The target was a bacterial quinol monooxygenase, with this sequence: MAEGHLHTLVTLRAQPDRVEELRETLLGLFEATRAEPGSVSYHLWQNREDPTEFTFVEAWRDEDALAAHFETDHIQEALTRMPDLLAADMELRQYDFLA

The starting antibody Fv, its heavy chain (HC) and light chain (LC) each numbered sequentially, was: VH: EVKLEESGGGLVQPGGSMKLSCAASGFRTQLLTMDWVRQSPEKGLEWVAEIKIFLISGAIHYAESVKGRFTVSRDDSKSSVYLQMNSLRAEDTGIYYCSGWFNKYWGQGTLVTVSA VL: QVVLTQSPGIMSASPGEKVTITCSASSSVSIMYWFQQKPGTSPKLWIYSTSNLLSGVPARFRGSGSGTSYSLTISRMEAEDAATYYCQQRSKHPYTFGGGTKLEIK

Predicted starting complex, target first:
């Protein structure tokens, strides 16, 4: 399962007065994202010490699956709103599974 | 405030080359997607190219009419995206906009005129 | 490629009239985007994801549709609404725009 899959962390930081709106927007992505054929796992964490920070912990079948994810309507809709909600650039990091 | 500013347009002969620049401020080009869109009286708005900024897969797409002649690139240290245009044709004439975040943000445009 | 055909190409409306602009796609798309452009300015995103108004867009605007048939509606025309409106699909590469609808005030 983990071997051969693309693992990613996506970190987002809300503007201080937009934390609730960002959280709602991000949680709204789960049903559609988990229905994508290329989605292996999809989880969202919020930093306990900095509630403005959210991190998606994701696994995709391959790079094409991640690319397809960013072409979906639900992601395009969310990303259209993101500049109004975020305090900093989104960060996406890709990882090899080791253990 | 997000600002995009195009530069590098002007007059060029058919078969010539030109490089357009798009500088971003308040919005870093490594964040999301950037598009080049052109506009002419004959064709209206025409999407030209896209570069996915934070996807490491290097997702770059071109309109069929410009494939092989135009190349998009970026320089994250300057928060800039570029459009290298080669083998220019009269039908490439128009106002070239850079646009970001799925066309939410637009520059003012830079005019490219391809004429003998 | 998905061809978007807008109708009408040009129209006039009196203040207070209901305006409907249509966008027909050559094959099914999931959502539609709409842009407003006034002479001498860049296009402005107006409606995203078919029906969502961008912040600052007046509430008299509505977007609707699905599949191959989409529309932009102004419930009561105002002079400031005179502009050219474009639809766009981003469902399939190459992304495509409609040919535009020039809306004039009578």
């Amino acid at each position: 399962m983990a071997e051969g899959h693309l693992h990613t962390l996506v970190t987002l930081r809300a503007q201080p007065d937009r934390v609730e709106e960002l959280r709602e927007t991000l949680l709204g992505l789960f049903e559609a994202t988990r229905a994508e054929p290329g989605s292996v796992s999809y989880h969202l964490w919020q930093n306990r010490e900095d509630p403005t920070e959210f991190t998606f912990v994701e696994a995709w079948r391959d790079e094409d699956a991640l690319a397809a994810h960013f072409e979906t309507d639900h992601i395009q809709e969310a990303l259209t709103r993101m500049p109004d909600l975020l305090a900093a650039d989104m960060e996406l990091r890709q990882y090899d599974f080791l253990a | 405030e997000v600002k995009l500013e195009e530069s590098g347009g002007g007059l060029v002969q058919p078969g010539g080359s030109m490089k357009l620049s798009c500088a971003a401020s308040g919005f870093r080009t490594q964040l999301l997607t950037m598009d080049w869109v052109r506009q002419s009286p004959e064709k209206g708005l025409e999407w030209v190219a896209e570069i996915k900024i934070f996807l490491i897969s290097g997702a770059i797409h071109y309109a069929e009419s410009v494939k092989g002649r135009f190349t998009v690139s970026r320089d994250d240290s300057k928060s800039s995206v570029y459009l290298q245009m080669n083998s220019l044709r009269a039908e490439d004439t128009g106002i070239y906009y850079c646009s970001g975040w799925f066309n939410k943000y637009w520059g003012q445009g830079t005019l490219v005129t391809v004429s003998a | 490629q998905v061809v978007l055909t807008q109708s009408p190409g040009i129209m006039s409306a009196s203040p207070g009239e209901k305006v409907t602009i249509t966008c027909s796609a050559s094959s099914s798309v999931s959502i539609m985007y709409w842009f407003q452009q006034k002479p001498g300015t860049s296009p402005k995103l107006w409606i995203y994801s078919t029906s969502n108004l961008l912040s600052g867009v007046p509430a008299r605007f509505r977007g609707s549709g699905s599949g191959t048939s989409y529309s932009l509606t102004i419930s009561r025309m105002e002079a400031e609404d005179a502009a050219t409106y474009y639809c766009q699909q981003r469902s399939k590469h190459p992304y495509t725009f409609g040919g535009g609808t020039k809306l004039e005030i009578k």

All structures and effects described here came from comparing computed models, and none was measured.

The first candidate put glutamate in place of LC Ser30, a CDR-L1 residue that hydrogen-bonded to the target's Asp73. This was predicted to diminish binding sharply. The variant could not be placed reliably on the target, but trading a small hydrogen-bond donor for a carboxylate beside an aspartate probably created repulsion.

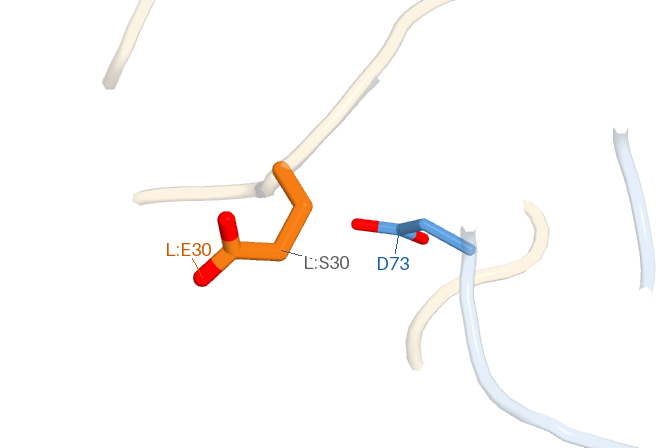
Glutamate (orange) in place of LC Ser30 (gray), overlaid on the earlier pose beside target Asp73 (blue). Each close-up shows one of several predicted models, with close polar atoms joined by dashes; the text counts only contacts that most of the models share.

The starting design remained the template, the running best on which each candidate was built. Next came glycine in place of HC Phe102, whose ring lay against target Gln76 and Leu79. Predicted binding diminished. No dependable pose emerged, though removing this CDR-H3 side chain presumably left part of the target's helical surface uncovered.

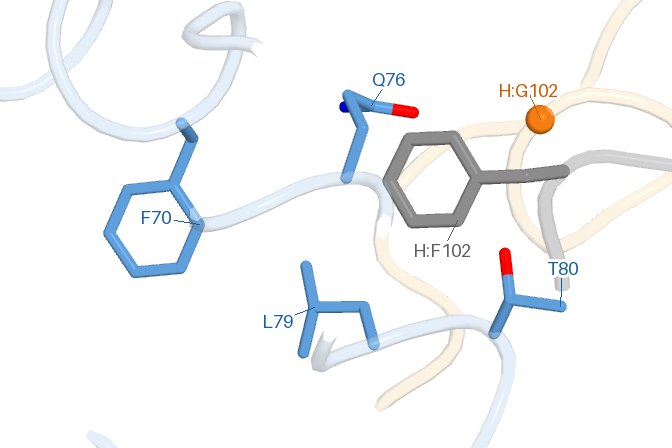
Glycine in place of HC Phe102, with target Phe70, Gln76, Leu79 and Thr80.

One position over, glycine went in place of HC Trp101, which rested on target Leu79, Met82 and Pro83. The substitution was predicted to diminish binding greatly. The resulting pose was uncertain, but the likely cost was the loss of a broad indole over a hydrophobic patch.

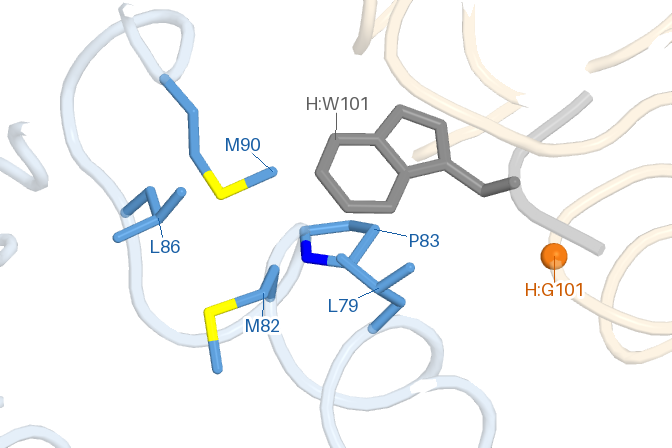
Glycine in place of HC Trp101, with target Leu79, Met82, Pro83, Leu86 and Met90.

Lysine was then tried in place of LC Ile31, which leaned on target Asp73. Binding was predicted to diminish. A positive charge might have seemed suited to this acidic neighbourhood, and without a trustworthy pose the contacts offered no explanation.

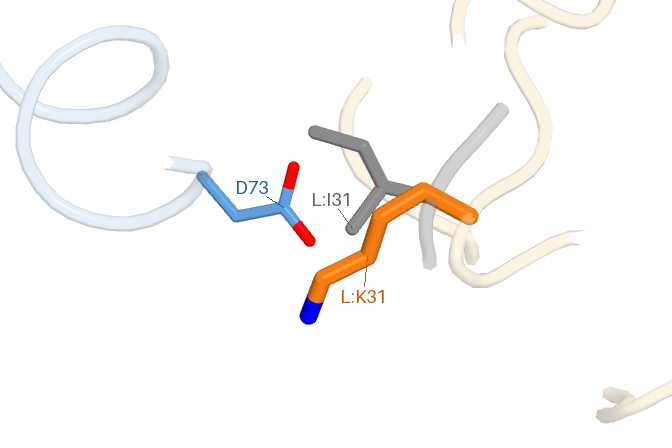
Lysine in place of LC Ile31, beside target Asp73.

A paired candidate carried asparagine in place of HC Ile56, which touched target Gln94, and asparagine in place of LC Arg90, which only grazed target Gln76. Together they were predicted to diminish binding. The complex was too uncertain to interpret, and neither substitution could be blamed separately.

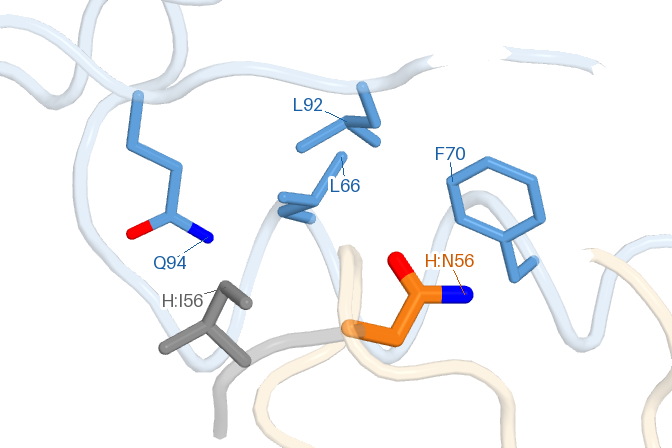
Asparagine in place of HC Ile56, overlaid on the earlier pose with target Leu66, Phe70, Leu92 and Gln94.

Another pair put proline in place of HC Ile56, against target Gln94, and tyrosine in place of HC Lys104, which formed a salt bridge with target Asp84 and a hydrogen bond to the backbone of target Thr80. This candidate was predicted to boost binding greatly, and it became the template.

HC Pro56 kept the contact with target Gln94, while HC Tyr104 lay against target Pro83. Elsewhere in CDR-H2, HC Lys52 and Leu55 gained contact with target Ala67, and HC Phe54 made a backbone hydrogen bond to target Gln94. Proline may have held the loop in a better-fitting shape, and aromatic rings generally stack well on prolines such as the target's, but the credit could not be divided between the two substitutions.

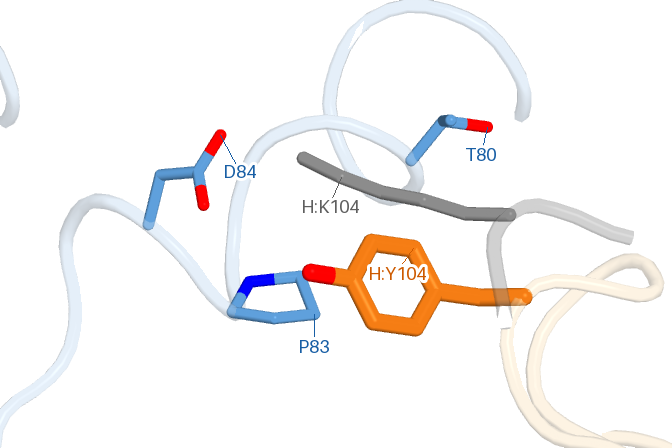
Tyrosine in place of HC Lys104, with target Thr80, Pro83 and Asp84.

On this template, phenylalanine went in place of HC Leu31, which had no consistent target contact, and lysine in place of LC Ile31, still against target Asp73. The combination diminished predicted binding. HC Phe31 reached target Met90, Glu91 and Leu92, and LC Lys31 formed a salt bridge with target Glu77, while LC Ser49 lost its hydrogen bond to that glutamate. The lysine was the likelier culprit, having already been unfavourable alone in the starting design.

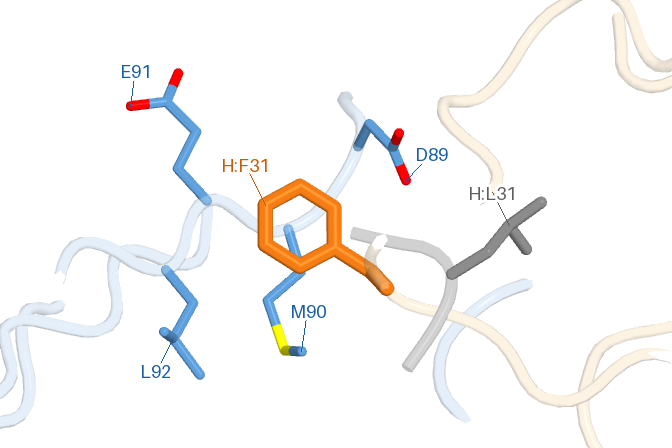
Phenylalanine in place of HC Leu31, with target Asp89, Met90, Glu91 and Leu92.

The next candidate had glutamine in place of HC Leu55, which sat against target Leu66 and Ala67. It was predicted to diminish binding severely. The glutamine scarcely reached target Ala67. HC Lys52 also lost that alanine, and HC Leu32 came away from target Phe70 and Met90, although HC Leu31 picked up the methionine. A polar amide probably suited this nonpolar spot poorly, unsettling the neighbouring contacts too.

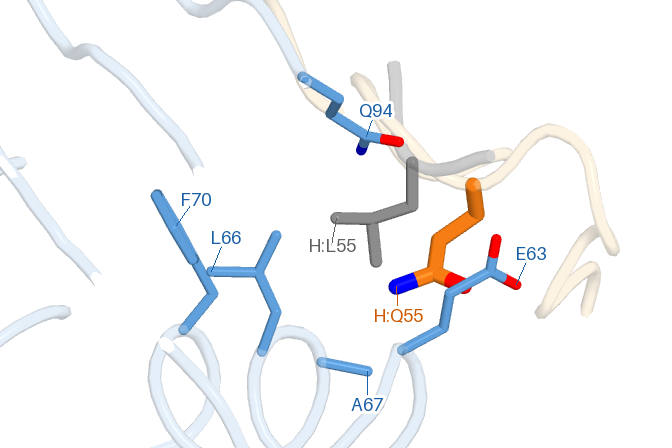
Glutamine in place of HC Leu55, with target Glu63, Leu66, Ala67, Phe70 and Gln94.

Glutamine was also tried in place of LC Ile31, the neighbour of target Asp73. This was predicted to boost binding, and the substitution joined the template. LC Gln31 still lay against the aspartate, and LC Ser49 lost its hydrogen bond to target Glu77, so the contacts did not explain the gain. Perhaps a neutral amide suited this acidic surface better than a hydrocarbon, and fitted more easily than the longer lysine.

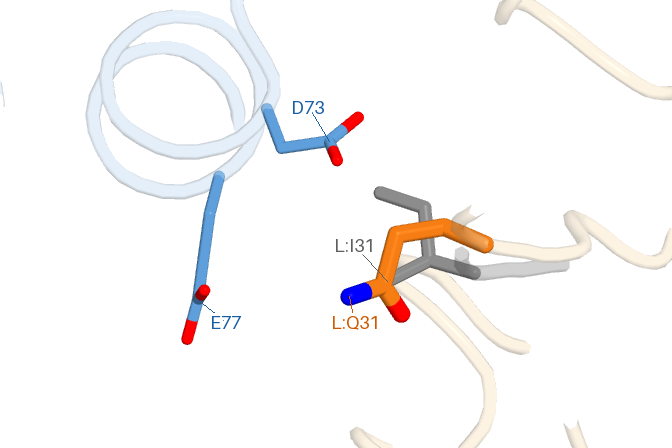
Glutamine in place of LC Ile31, with target Asp73 and Glu77.

Back in CDR-H3, leucine went in place of HC Phe102, which covered target Gln76 and Leu79. Predicted binding was essentially unchanged, and the template kept phenylalanine. Leucine held both contacts, LC Arg90 added packing and a backbone hydrogen bond with target Gln76, and HC Tyr105 met target Pro83. Set beside the glycine result, this suggested that the position needed a side chain, though not necessarily a ring.

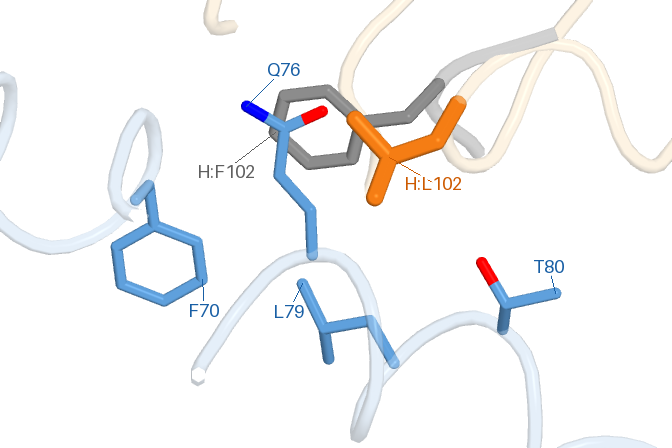
Leucine in place of HC Phe102, with target Phe70, Gln76, Leu79 and Thr80.

In CDR-H1, leucine was put in place of HC Thr29, which just brushed target Asp89. This made no appreciable difference to predicted binding and was not kept. The leucine found no lasting partner, so there was probably little to gain or lose at this peripheral position.

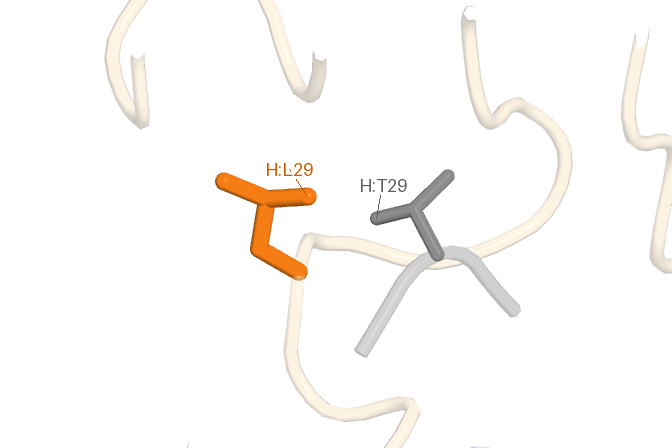
Leucine in place of HC Thr29, with the old binder overlaid on the new pose and no target residue near enough to draw.

Histidine followed in place of LC Ser55, a CDR-L2 residue in glancing contact with target Asp84. Binding was predicted to stay about level, and serine was retained. The larger ring did settle against the aspartate, but apparently this contact at the rim was worth little.

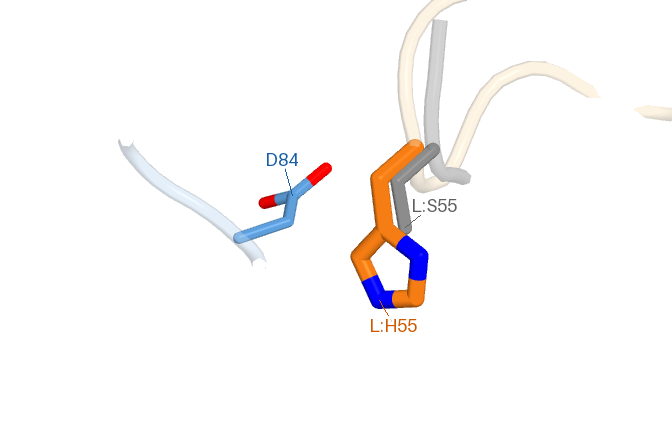
Histidine in place of LC Ser55, beside target Asp84.

Isoleucine was tested in place of HC Leu55, which in this template nestled against target Glu63, Leu66 and Ala67. The exchange was predicted to diminish binding. Isoleucine retained only the contact with the alanine. Because it is similarly hydrophobic but branches nearer the backbone, the site seemed to depend on leucine's shape as well as its nonpolar character.

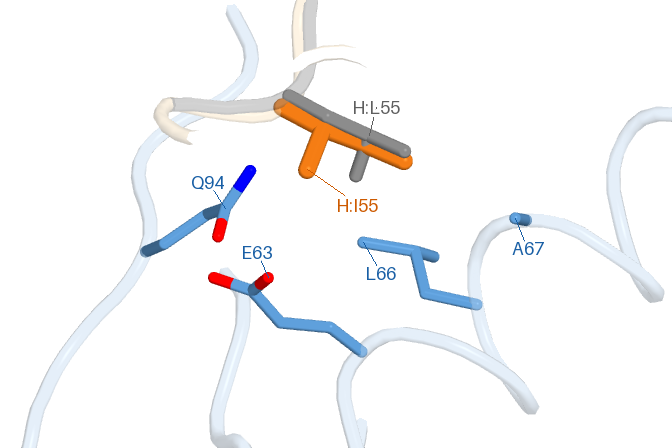
Isoleucine in place of HC Leu55, with target Glu63, Leu66, Ala67 and Gln94.

Nearby, arginine went in place of HC Lys52, which lay along target Ala67 and Glu71 and formed a salt bridge with the latter. Predicted binding hardly moved, so lysine stayed. Arginine preserved the bridge without the packing. HC Phe54 now touched target Ala67, HC Pro56 reached target Leu6 and Glu63, and HC Glu50 no longer sat near the like charge of target Glu71. Either cation seemed able to serve, with the other shifts perhaps cancelling out.

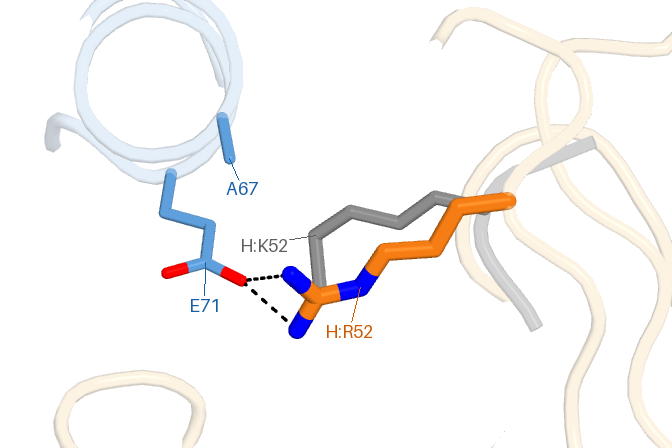
Arginine in place of HC Lys52, with target Ala67 and Glu71.

Then came isoleucine in place of HC Arg28, which hydrogen-bonded to the backbone of target Pro83 and touched target Leu86. The predicted effect on binding was negligible, and the template stood. HC Ile28 gave up both contacts and made a backbone hydrogen bond to target Asp89, which may have compensated.

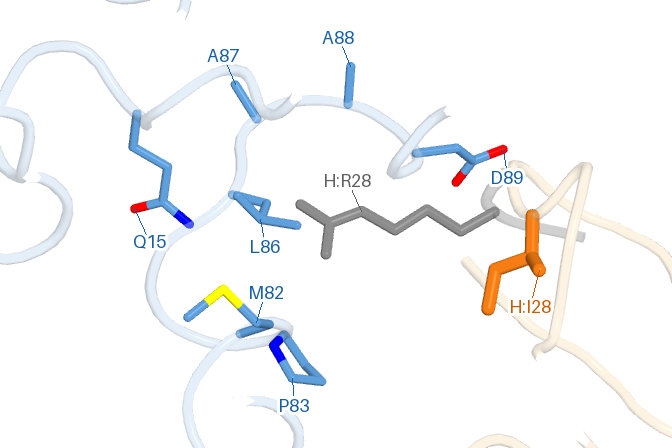
Isoleucine in place of HC Arg28, with target residues including Pro83, Leu86 and Asp89.

Another candidate combined glutamate in place of HC Leu32, which contacted target Phe70, Leu79 and Met90, with leucine in place of LC Tyr33, which only skimmed target Gln76. Binding was predicted to diminish steeply. Neither new residue held a stable contact, although HC Tyr105 reached target Pro83, and LC Gln31 and Ser49 gained hydrogen bonds to target Asp73 and Glu77, respectively. Presenting a charge to a hydrophobic cluster was the likelier cause, but the two substitutions were not tested apart.

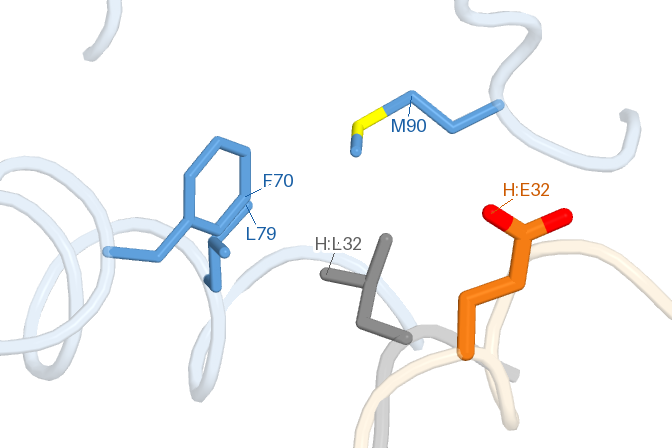
Glutamate in place of HC Leu32, with target Phe70, Leu79 and Met90.

Tryptophan in place of HC Arg28, the partner of target Pro83 and Leu86, was paired with threonine in place of HC Phe102, the partner of target Gln76 and Leu79. The pair left predicted binding much as it was, and neither was adopted. HC Trp28 made no persistent contact, and HC Thr102 touched only target Gln76. Both positions appeared fairly tolerant, though the contacts did not show why these losses cost so little.

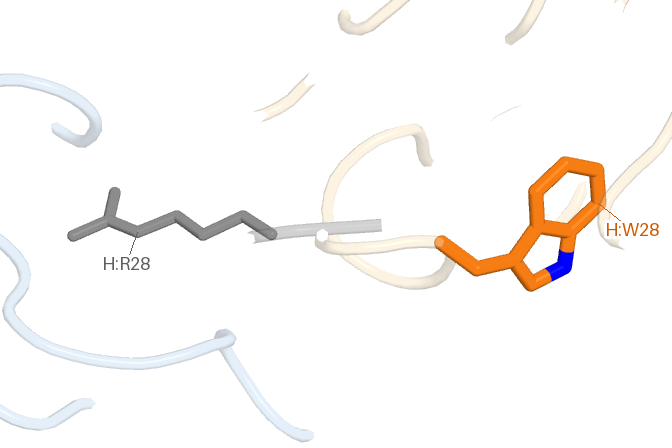
Tryptophan in place of HC Arg28, with the old binder overlaid on the new pose and no target residue near enough to draw.

Leucine was then put in place of HC Tyr104, which rested on target Thr80 and Pro83, together with lysine in place of LC Gln31, against target Asp73. This was predicted to diminish binding heavily. HC Leu104 kept only the proline contact, LC Lys31 touched the aspartate without forming a salt bridge, and HC Leu32 lost target Phe70. Both the missing ring and the lysine may have contributed, in unknown shares.

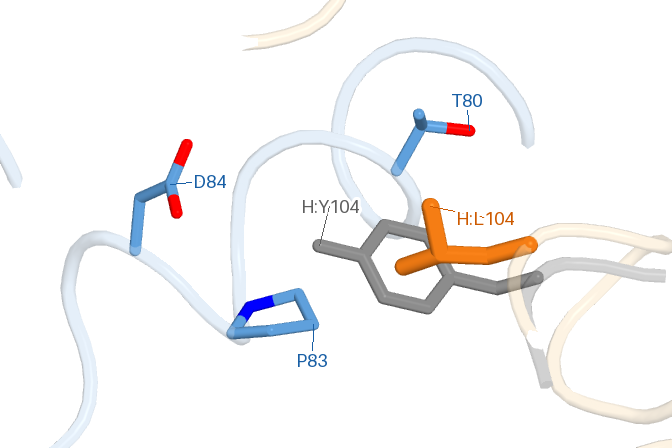
Leucine in place of HC Tyr104, with target Thr80, Pro83 and Asp84.

The best design overall therefore carried proline in place of HC Ile56, tyrosine in place of HC Lys104 and glutamine in place of LC Ile31. Together these were predicted to boost binding greatly over the start, and the interface was modelled with confidence.

Its sequence was: VH: EVKLEESGGGLVQPGGSMKLSCAASGFRTQLLTMDWVRQSPEKGLEWVAEIKIFLPSGAIHYAESVKGRFTVSRDDSKSSVYLQMNSLRAEDTGIYYCSGWFNYYWGQGTLVTVSA VL: QVVLTQSPGIMSASPGEKVTITCSASSSVSQMYWFQQKPGTSPKLWIYSTSNLLSGVPARFRGSGSGTSYSLTISRMEAEDAATYYCQQRSKHPYTFGGGTKLEIK

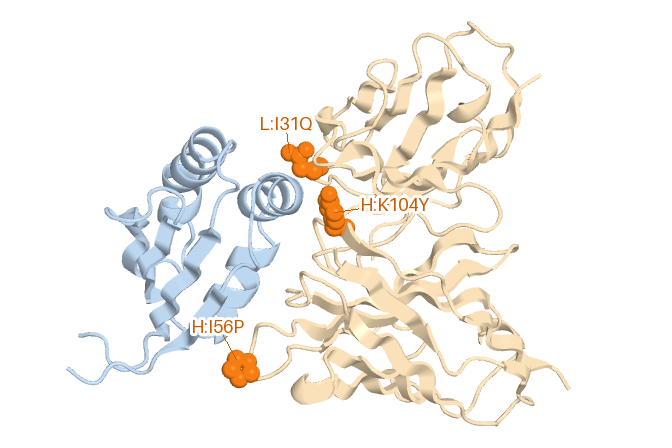
The whole final complex, with the target pale blue, the binder pale orange, and HC Pro56, HC Tyr104 and LC Gln31 as orange spheres.

Against this target, the predictions favoured well-shaped nonpolar side chains over a largely helical surface. The clearest cases were HC Trp101 on target Leu79 and Met82, and HC Leu55 on target Leu66 and Ala67. HC Leu32, among target Phe70, Leu79 and Met90, probably belonged with them. HC Pro56 and Tyr104 were favoured as a pair, with the tyrosine over target Thr80 and Pro83, while HC position 102 accepted smaller side chains that still reached target Gln76.

Around the target's acidic residues, the preference depended on the site. Lysine or arginine at HC position 52 suited target Glu71, whereas target Asp73 was best met by neutral polar residues, LC Ser30 and Gln31. Substitutions at HC positions 28 and 29 and LC position 55 mattered little. The predictions argued against glycine at HC position 101 or 102, glutamine or isoleucine at HC position 55, glutamate at LC position 30 and probably at HC position 32, and lysine at LC position 31 despite its complementary charge.